Biochemist: The target is a response regulatory domain-containing protein from Intrasporangiaceae: MTALRSDPTPQGPDVVRVLVVDDVHILRIGLASLFSLEGDLELCGAAESGEQAVEVARRTHPDVVLMDIRMPGIGGVEATRRILQDLPTTQVVVLTGEPSVQGRRAALEAGAAAYIVKDAVPSTVLDAVRGVGRGRQPGIPR

The starting antibody Fv is: VH: DVQLQESGPGLVKPSQSLSLTCSVTGYSIKNIPVLNWIRQFPGNKLEWMGYIFIDGDTKYNPSLKNRVSITRDTSKNQFFLKLNSVTAEDTARYYCTRVESFYEYWGQGTLVTVSA VL: DIVMTQSQKFMSTSVGDRVSITCKASQNVGKFVAWYQQKPGQSPKLLIYSASKRFTGVPDRFTGSGSGTDFTLTINNMKSEDLADYFCQQQLKTPLTFGAGTKLELK

A model of the two together, with the target as the first chain:
């Protein structure tokens, strides 16, 4: 049973730093808004392309990247690969609007820690980010 | 409840700069992921001017030709708009806004007239 | 820039009517269109997001439809409080762009 806390959330290593990546303006803002309500999650940056995601990740060193797959340019799978080469302690959660067996395989082979459909309820997204970011390894997503 | 309130001079001379403040009450701006400035011209046309994102990154409408800057001060819980080199065509009602799927906040808007 | 076109600047209507306001995008914007209502002396208010989803508190007589380039806001059983300006906006890419608006008037 969780007690209601009366004190501010502690700062420091138990805060998961999140980079959100989506090329659609309103979806990217919506994800940023979702994390802004959570005291244990911190939005450390946002990107609108795979190329920008690589650049922002190098600068901000996120714990978790929430990565859209379908974007112009290099796209999310290649961006995942490059980020994990540069930042091996970073984890990537893929969020896709059009799930497929091939897409899931490609994401996992690039090193993604999870693969989530965009129409998942907000708590599913939050729980995955928390689990992946705190070192808990969720199973291979279905 | 969250409230946004625009303030600034109502009259600005051509070639000068327009500076507006968006004061926020009921919520810390550290937790606002995006704040937009939108203006409405005589005749009701709406124009998105730009935004500032929670990480401090900004985007601006290219139509403003680098005349615009958007900033914030978290210690004052305020956002700011600066528009340089104004002309009569910049006469409009200026709004600060947060509009998303789950959040909608508009200030009441402040009228700025650019006149000699 | 993505141009949003509302071809009718004015529409005449009566209380109880079904009214349809259209908006066309200059390129495919998917479902990422919002509709706003603005009454005189007020800020715009969000009615519809994601082309068809009603924002919180919006009566179900307001419906949105369309995807890609062609979008429609429909008001069923029009009421006198629905007399206002209506704007569409694309939310796919910056610069975010609005239609020029459609004013709903009594016949």
């Amino acid at each position: 049973m969780t007690a209601l806390r009366s004190d501010p959330t502690p700062q420091g290593p138990d805060v998961v730093r999140v980079l959100v990546v989506d090329d659609v303006h309103i979806l990217r803002i919506g994800l940023a808004s979702l994390f802004s309500l959570e005291g244990d999650l911190e939005l450390c940056g946002a990107a609108e392309s795979g190329e920008q995601a690589v650049e922002v990740a190098r600068r901000t060193h996120p714990d978790v990247v929430l990565m859209d797959i379908r974007m112009p340019g290099i796209g999310g799978v290649e961006a995942t690969r490059r980020i994990l080469q540069d930042l091996p302690t970073t984890q990537v959660v893929v969020l896709t609007g059009e799930p497929s067996v091939q897409g899931r395989r490609a994401a996992l082979e690039a090193g993604a820690a999870a693969y989530i459909v965009k129409d998942a309820v907000p708590s599913t997204v939050l729980d995955a980010v928390r689990g992946v970011g705190r070192g808990r390894q969720p199973g291979i997503p279905r | 409840d969250v409230q946004l309130q625009e303030s600034g001079p109502g009259l600005v001379k051509p070639s000068q700069s327009l500076s507006l403040t968006c004061s926020v009450t009921g919520y810390s701006i550290k937790n606002i992921p995006v704040l937009n400035w939108i203006r409405q011209f005589p005749g009701n046309k709406l124009e998105w001017m730009g935004y500032i994102f929670i990480d401090g990154d900004t985007k601006y409408n290219p139509s403003l030709k680098n005349r615009v800057s958007i900033t914030r001060d978290t210690s004052k819980n305020q956002f700011f708009l600066k528009l340089n080199s104004v002309t009569a065509e910049d006469t409009a009602r200026y709004y600060c806004t947060r509009v998303e799927s789950f959040y909608e906040y508009w200030g009441q808007g402040t009228l700025v007239t650019v006149s000699a | 820039d993505i141009v949003m076109t509302q071809s009718q600047k004015f529409m005449s209507t009566s209380v109880g009517d079904r009214v349809s306001i259209t908006c066309k995008a200059s390129q495919n914007v998917g479902k990422f269109v919002a509709w706003y209502q603005q009454k005189p002396g007020q800020s715009p208010k969000l009615l519809i997001y994601s082309a068809s989803k009603r924002f919180t508190g919006v009566p179900d007589r307001f419906t949105g439809s369309g995807s890609g380039t062609d979008f429609t806001l429909t008001i069923n059983n029009m009421k006198s409080e629905d007399l206002a300006d209506y704007f569409c906006q694309q939310q796919l890419k910056t610069p975010l762009t609005f239609g020029a608006g459609t004013k709903l008037e009594l016949k």

Where do they meet?

Structural biologist: Mainly along the target's helix from H25 to L37, the preceding V24, and the stretch from L43 to E48. All structures and changes in binding here are computed, not measured. H: and L: mark the antibody's heavy and light chains, each numbered sequentially; unprefixed residues are the target's.

Biochemist: What about Y to K at position H:51 with L to P at L:92?

Structural biologist: H:Y51 rests against H25, while L:L92 touches V24 and shares a backbone hydrogen bond with H25. The pair is predicted to be very harmful. No reliable pose emerges; losing the ring or constraining the backbone with proline could each be responsible.

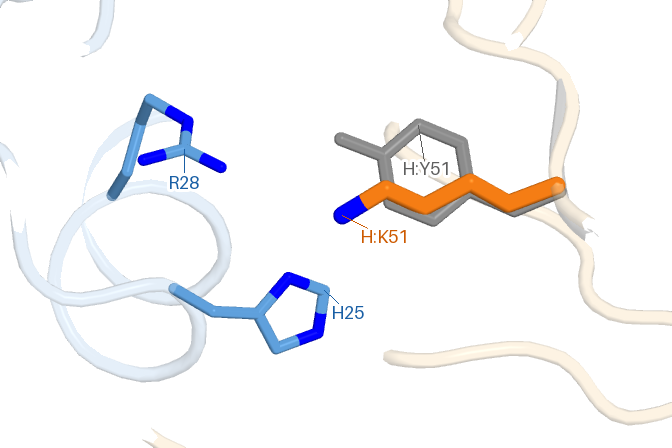
Y to K at H:51 near H25 and R28, overlaid on the earlier pose, with the old side chain gray, the new orange and target residues blue. Only one of the repeated predictions is pictured each time, with dashes for its possible hydrogen bonds; the text goes by what most predictions agree on, which may be fewer bonds.

Biochemist: And Y to T at H:27?

Structural biologist: The tyrosine only grazes L37, yet the mutation is expected to reduce affinity. Threonine makes no lasting contact, and the ring may also have supported its own loop.

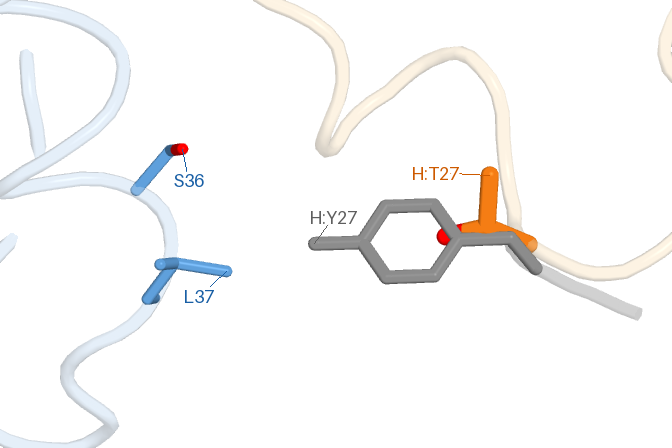
Y to T at H:27, with S36 and L37.

Biochemist: Take I to L at H:54, E to L at H:100 and L to Y at L:92.

Structural biologist: H:I54 meets L43, H:E100 touches I29 and hydrogen-bonds to S33, and L:L92 holds V24 and H25. This candidate is expected to hurt. H:L54 and L:Y92 preserve those contacts, but H:L100 shifts to L37. The lost hydrogen bond may matter, though no mutation is isolated.

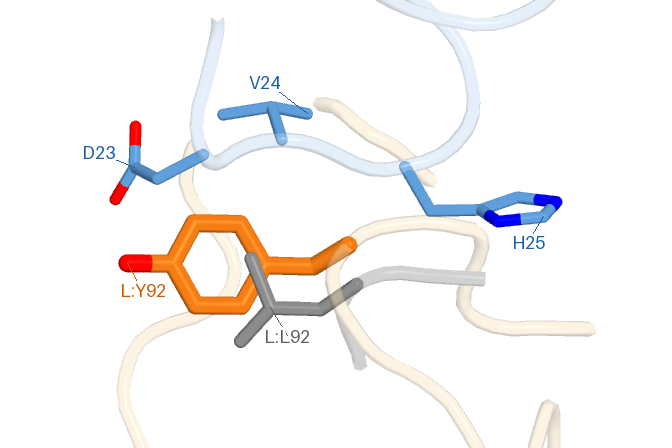
L to Y at L:92, with D23, V24 and H25.

Biochemist: How about I to F at H:54 and L to Y at L:96?

Structural biologist: The originals lie against L43 and H25, respectively. A large drop in affinity is expected, with no dependable pose. Either ring might be too bulky.

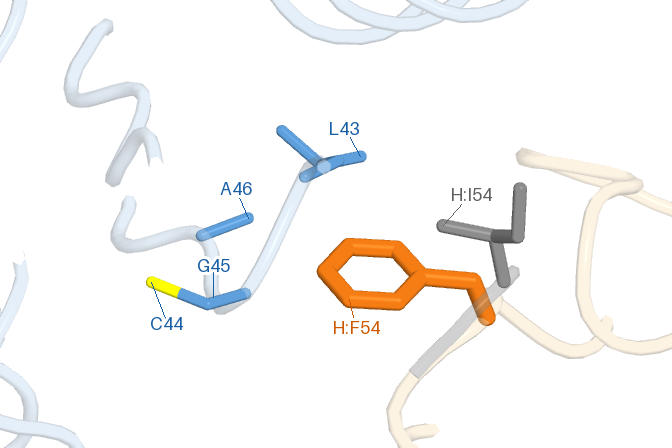
I to F at H:54, with L43 through A46.

Biochemist: F to I at H:53, I to M at H:54 and E to Y at H:100?

Structural biologist: H:F53 nestles among I29, A32, L43 and A46, its neighbor touches L43, and H:E100 reaches I29 and S33. The set is expected to hurt badly. H:M54 keeps L43 and H:Y100 moves to L37, but H:I53 loses steady contact. Vacating that hydrophobic patch is a plausible cause.

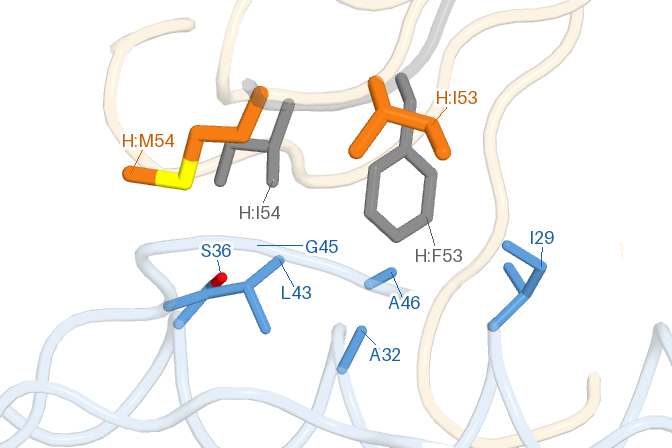
F to I at H:53 and I to M at H:54, with I29, A32, L43 and A46.

Biochemist: What does N to K at H:31 do?

Structural biologist: The asparagine brushes S36. Lysine is predicted to be helpful and enters the working design. A backbone hydrogen bond to S36 appears, suggesting a better-seated loop rather than a charge effect.

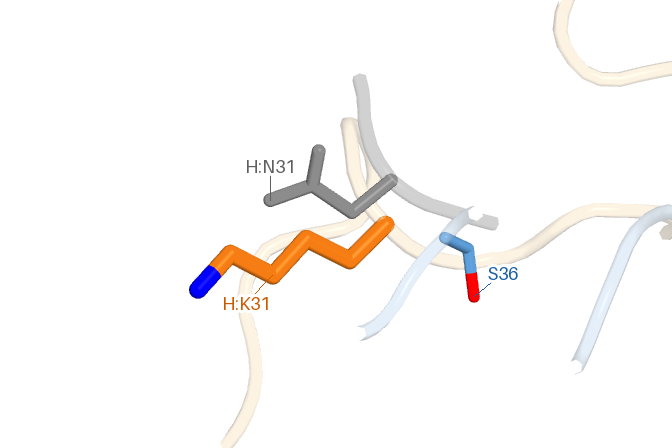
N to K at H:31, with S36.

Biochemist: And S to F at H:101?

Structural biologist: The serine has no stable target contact. The mutation is predicted to be harmless but no real gain, so it is left out. H:F101 covers S33, L34 and L37, with a backbone hydrogen bond to S33. Meanwhile H:R98 and H:E100 lose their bonds to S33, so gains and losses may cancel.

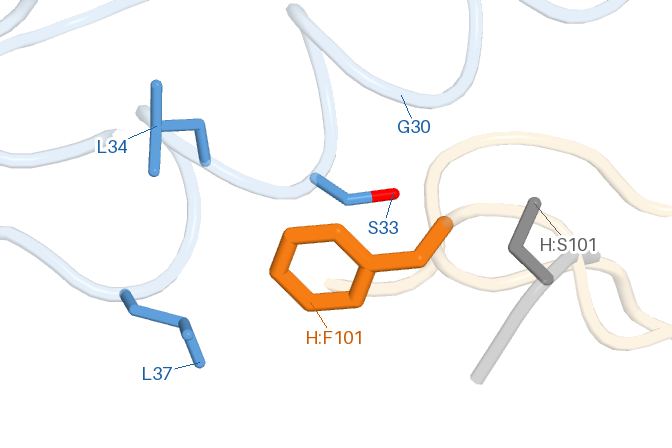
S to F at H:101 near S33, L34 and L37, with the old binder overlaid on the new pose.

Biochemist: Consider V to I at H:34, F to Y at L:32 and L to F at L:96.

Structural biologist: H:V34 contacts I29, L:F32 spans V24, I26 and L27, and L:L96 meets H25. Together the mutations are expected to reduce affinity sharply. The pose becomes uncertain. Each adds bulk, so crowding is possible, but I cannot say where.

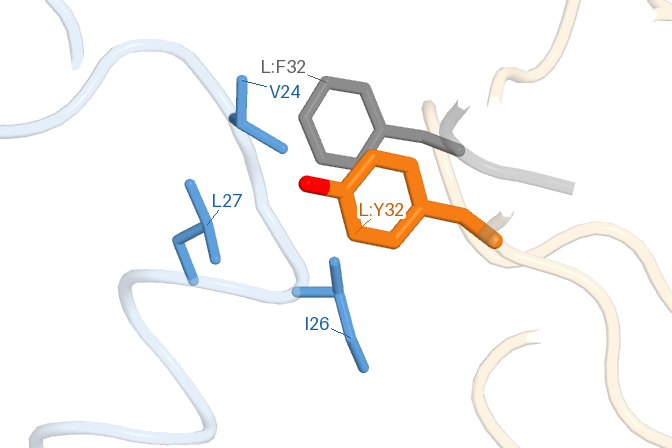
F to Y at L:32, with V24, I26 and L27.

Biochemist: Y to F at H:27, F to D at H:53 and I to T at H:54?

Structural biologist: H:Y27 skims L37, H:F53 fills its hydrophobic patch, and H:I54 now lightly touches S36 and L43. The prediction is very harmful. H:F27 settles against L37 and H:T54 grazes L43, but H:D53 disengages. A carboxylate suits that greasy surface poorly, again implicating the missing ring.

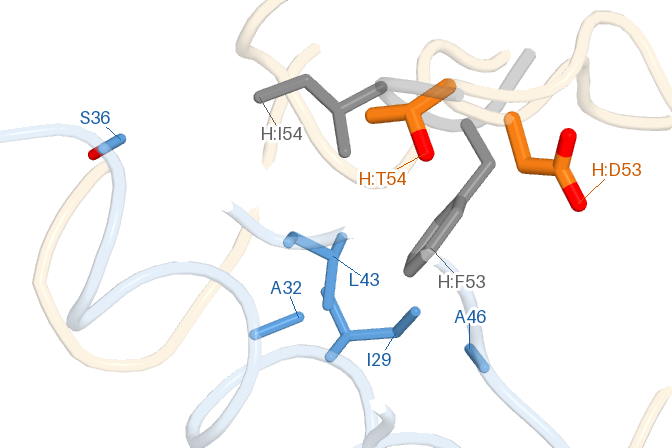
F to D at H:53 and I to T at H:54, with I29, A32, L43 and A46.

Biochemist: What if V to A at H:34 accompanies F to Y at L:32?

Structural biologist: The valine sits on I29, the phenylalanine on V24, I26 and L27. This pair is expected to enhance affinity, and both join the working design. Their partners are unchanged, so contacts don't explain the gain. Tyrosine evidently can fit, which shifts suspicion for the earlier loss toward H:I34 or L:F96.

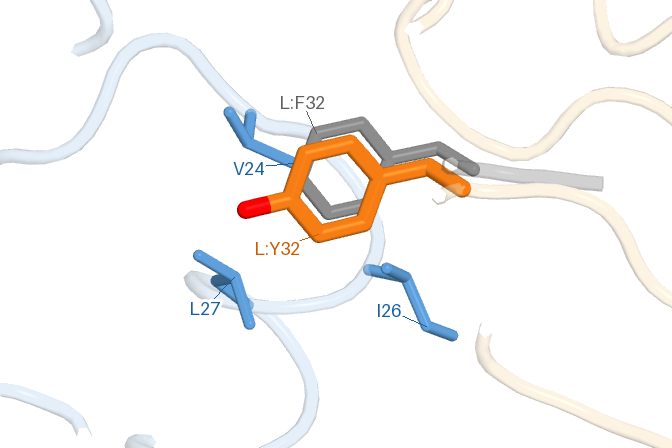
F to Y at L:32, beside V24, I26 and L27.

Biochemist: Y to R at H:103?

Structural biologist: That tyrosine makes glancing contact with S33 and L37. Affinity is expected to stay about level, and the working design stands. Arginine finds no steady partner. H:S101 gains a backbone hydrogen bond to S33 as H:R98 loses its own bond there, perhaps an even trade.

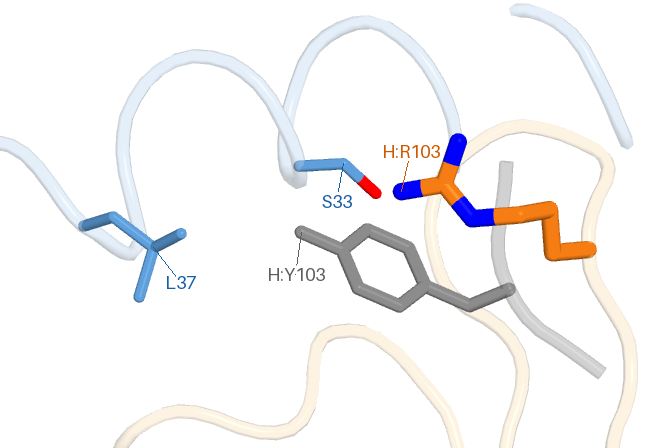
Y to R at H:103, with S33 and L37.

Biochemist: How do K to H at H:30, P to H at H:33 and Q to Y at L:91 fare?

Structural biologist: H:K30 hardly reaches S6, H:P33 lies on I29, A32 and S33, and L:Q91 grips I26 through packing and a backbone hydrogen bond. They are expected to hurt greatly. No credible pose remains, possibly because larger rings disturb the close fit at H:33 or L:91.

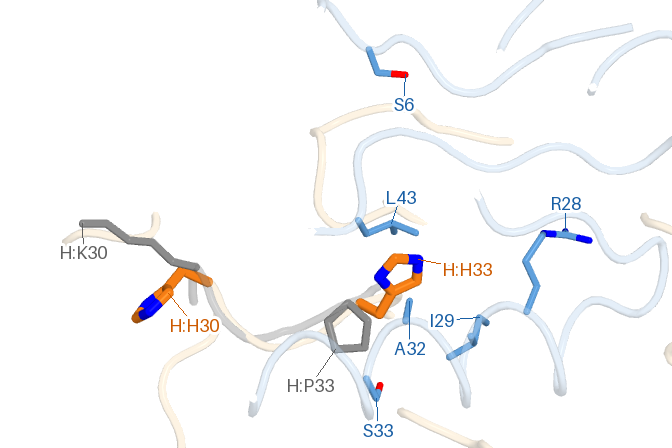
K to H at H:30 and P to H at H:33, with S6, I29, A32 and S33.

Biochemist: And L to V at L:96 alone?

Structural biologist: Leucine leans on H25. Valine is predicted to be harmless, without enough benefit to be adopted. It still reaches H25, so a smaller aliphatic group seems sufficient.

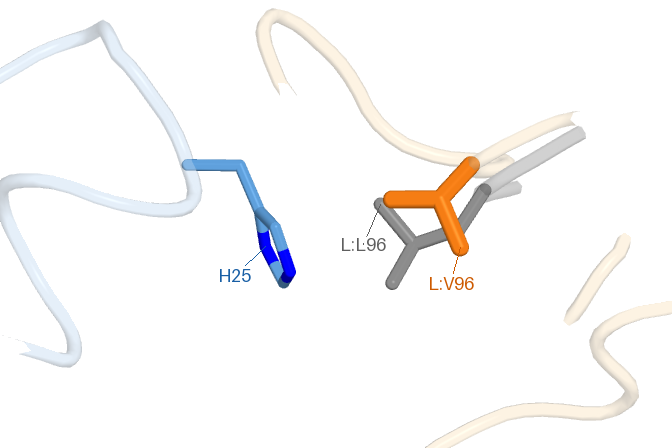
L to V at L:96, with H25.

Biochemist: I to L at H:54, K to G at H:59 and L to M at L:92?

Structural biologist: H:I54 brushes S36 and L43, H:K59 forms a salt bridge with E48, and L:L92 engages V24 and H25. The candidate is expected neither to help nor to hurt, and is set aside. H:L54 packs against L43 and L:M92 retains the leucine's contacts. The salt bridge vanishes, so it is either worth little or compensated for.

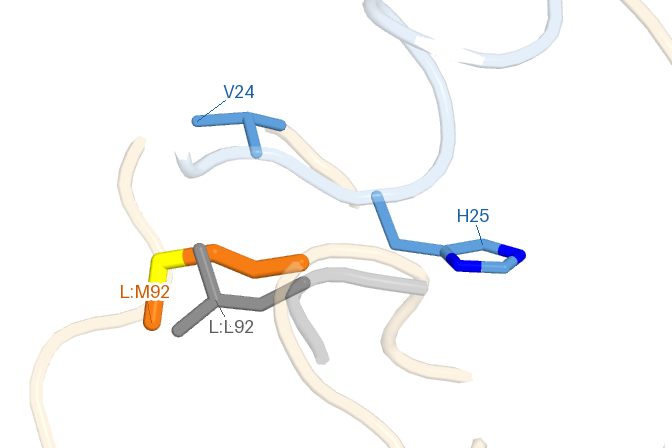
L to M at L:92, with V24 and H25.

Biochemist: What about V to T at H:99, S to F at H:101 and L to V at L:96?

Structural biologist: H:V99 barely reaches I26, H:S101 has no steady partner, and L:L96 touches H25. The combination is expected to help and becomes the working design. H:T99 meets I29, H:F101 covers S33, L34 and L37 with its backbone hydrogen bond, and L:V96 keeps H25. H:F102 gains I26 and L27, while H:R98 and H:E100 let go. The phenylalanine and valine were each neutral alone, so threonine may complete the rearranged loop, though it is never tried separately.

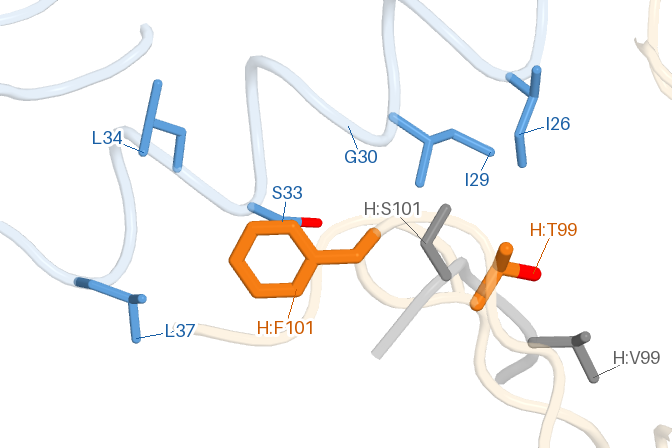
V to T at H:99 and S to F at H:101 near I29, S33, L34 and L37, with the old binder overlaid on the new pose.

Biochemist: Which design is best overall?

Structural biologist: That one, with H:K31, H:A34, H:T99, H:F101, L:Y32 and L:V96. Its predicted affinity is far better than the start's, and its interface is modelled with confidence: VH: DVQLQESGPGLVKPSQSLSLTCSVTGYSIKKIPALNWIRQFPGNKLEWMGYIFIDGDTKYNPSLKNRVSITRDTSKNQFFLKLNSVTAEDTARYYCTRTEFFYEYWGQGTLVTVSA VL: DIVMTQSQKFMSTSVGDRVSITCKASQNVGKYVAWYQQKPGQSPKLLIYSASKRFTGVPDRFTGSGSGTDFTLTINNMKSEDLADYFCQQQLKTPVTFGAGTKLELK

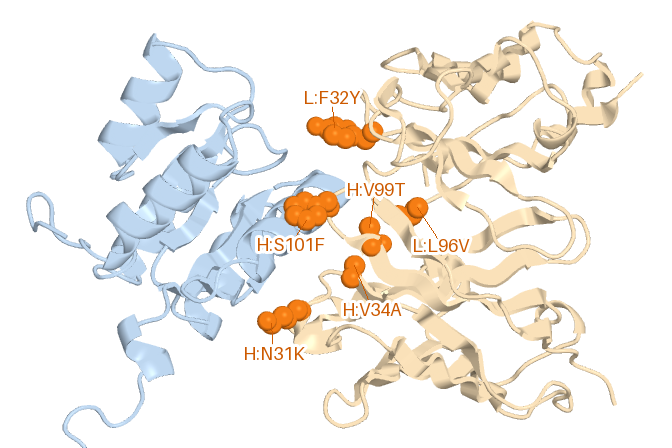
The final complex, with target pale blue, binder pale orange and mutated side chains as orange spheres.

Biochemist: So what does this target want?

Structural biologist: The predictions favor hydrophobic cover along its helix: aromatic rings at H:53 for I29, A32, L43 and A46, at L:32 and H:102 for I26 and L27, and at H:101, alongside H:T99, for L34 and L37. They favor compact residues at H:33 and H:34, H:Y51 and a modest aliphatic L:96 beside H25, and backbone hydrogen bonds from L:91 and L:92. Lysine is preferred over asparagine at H:31, and tyrosine over threonine at H:27. Avoid removing the H:53 ring, putting proline at L:92, or adding rings at H:33, H:54, L:91 or L:96, though those warnings all come from combined mutations.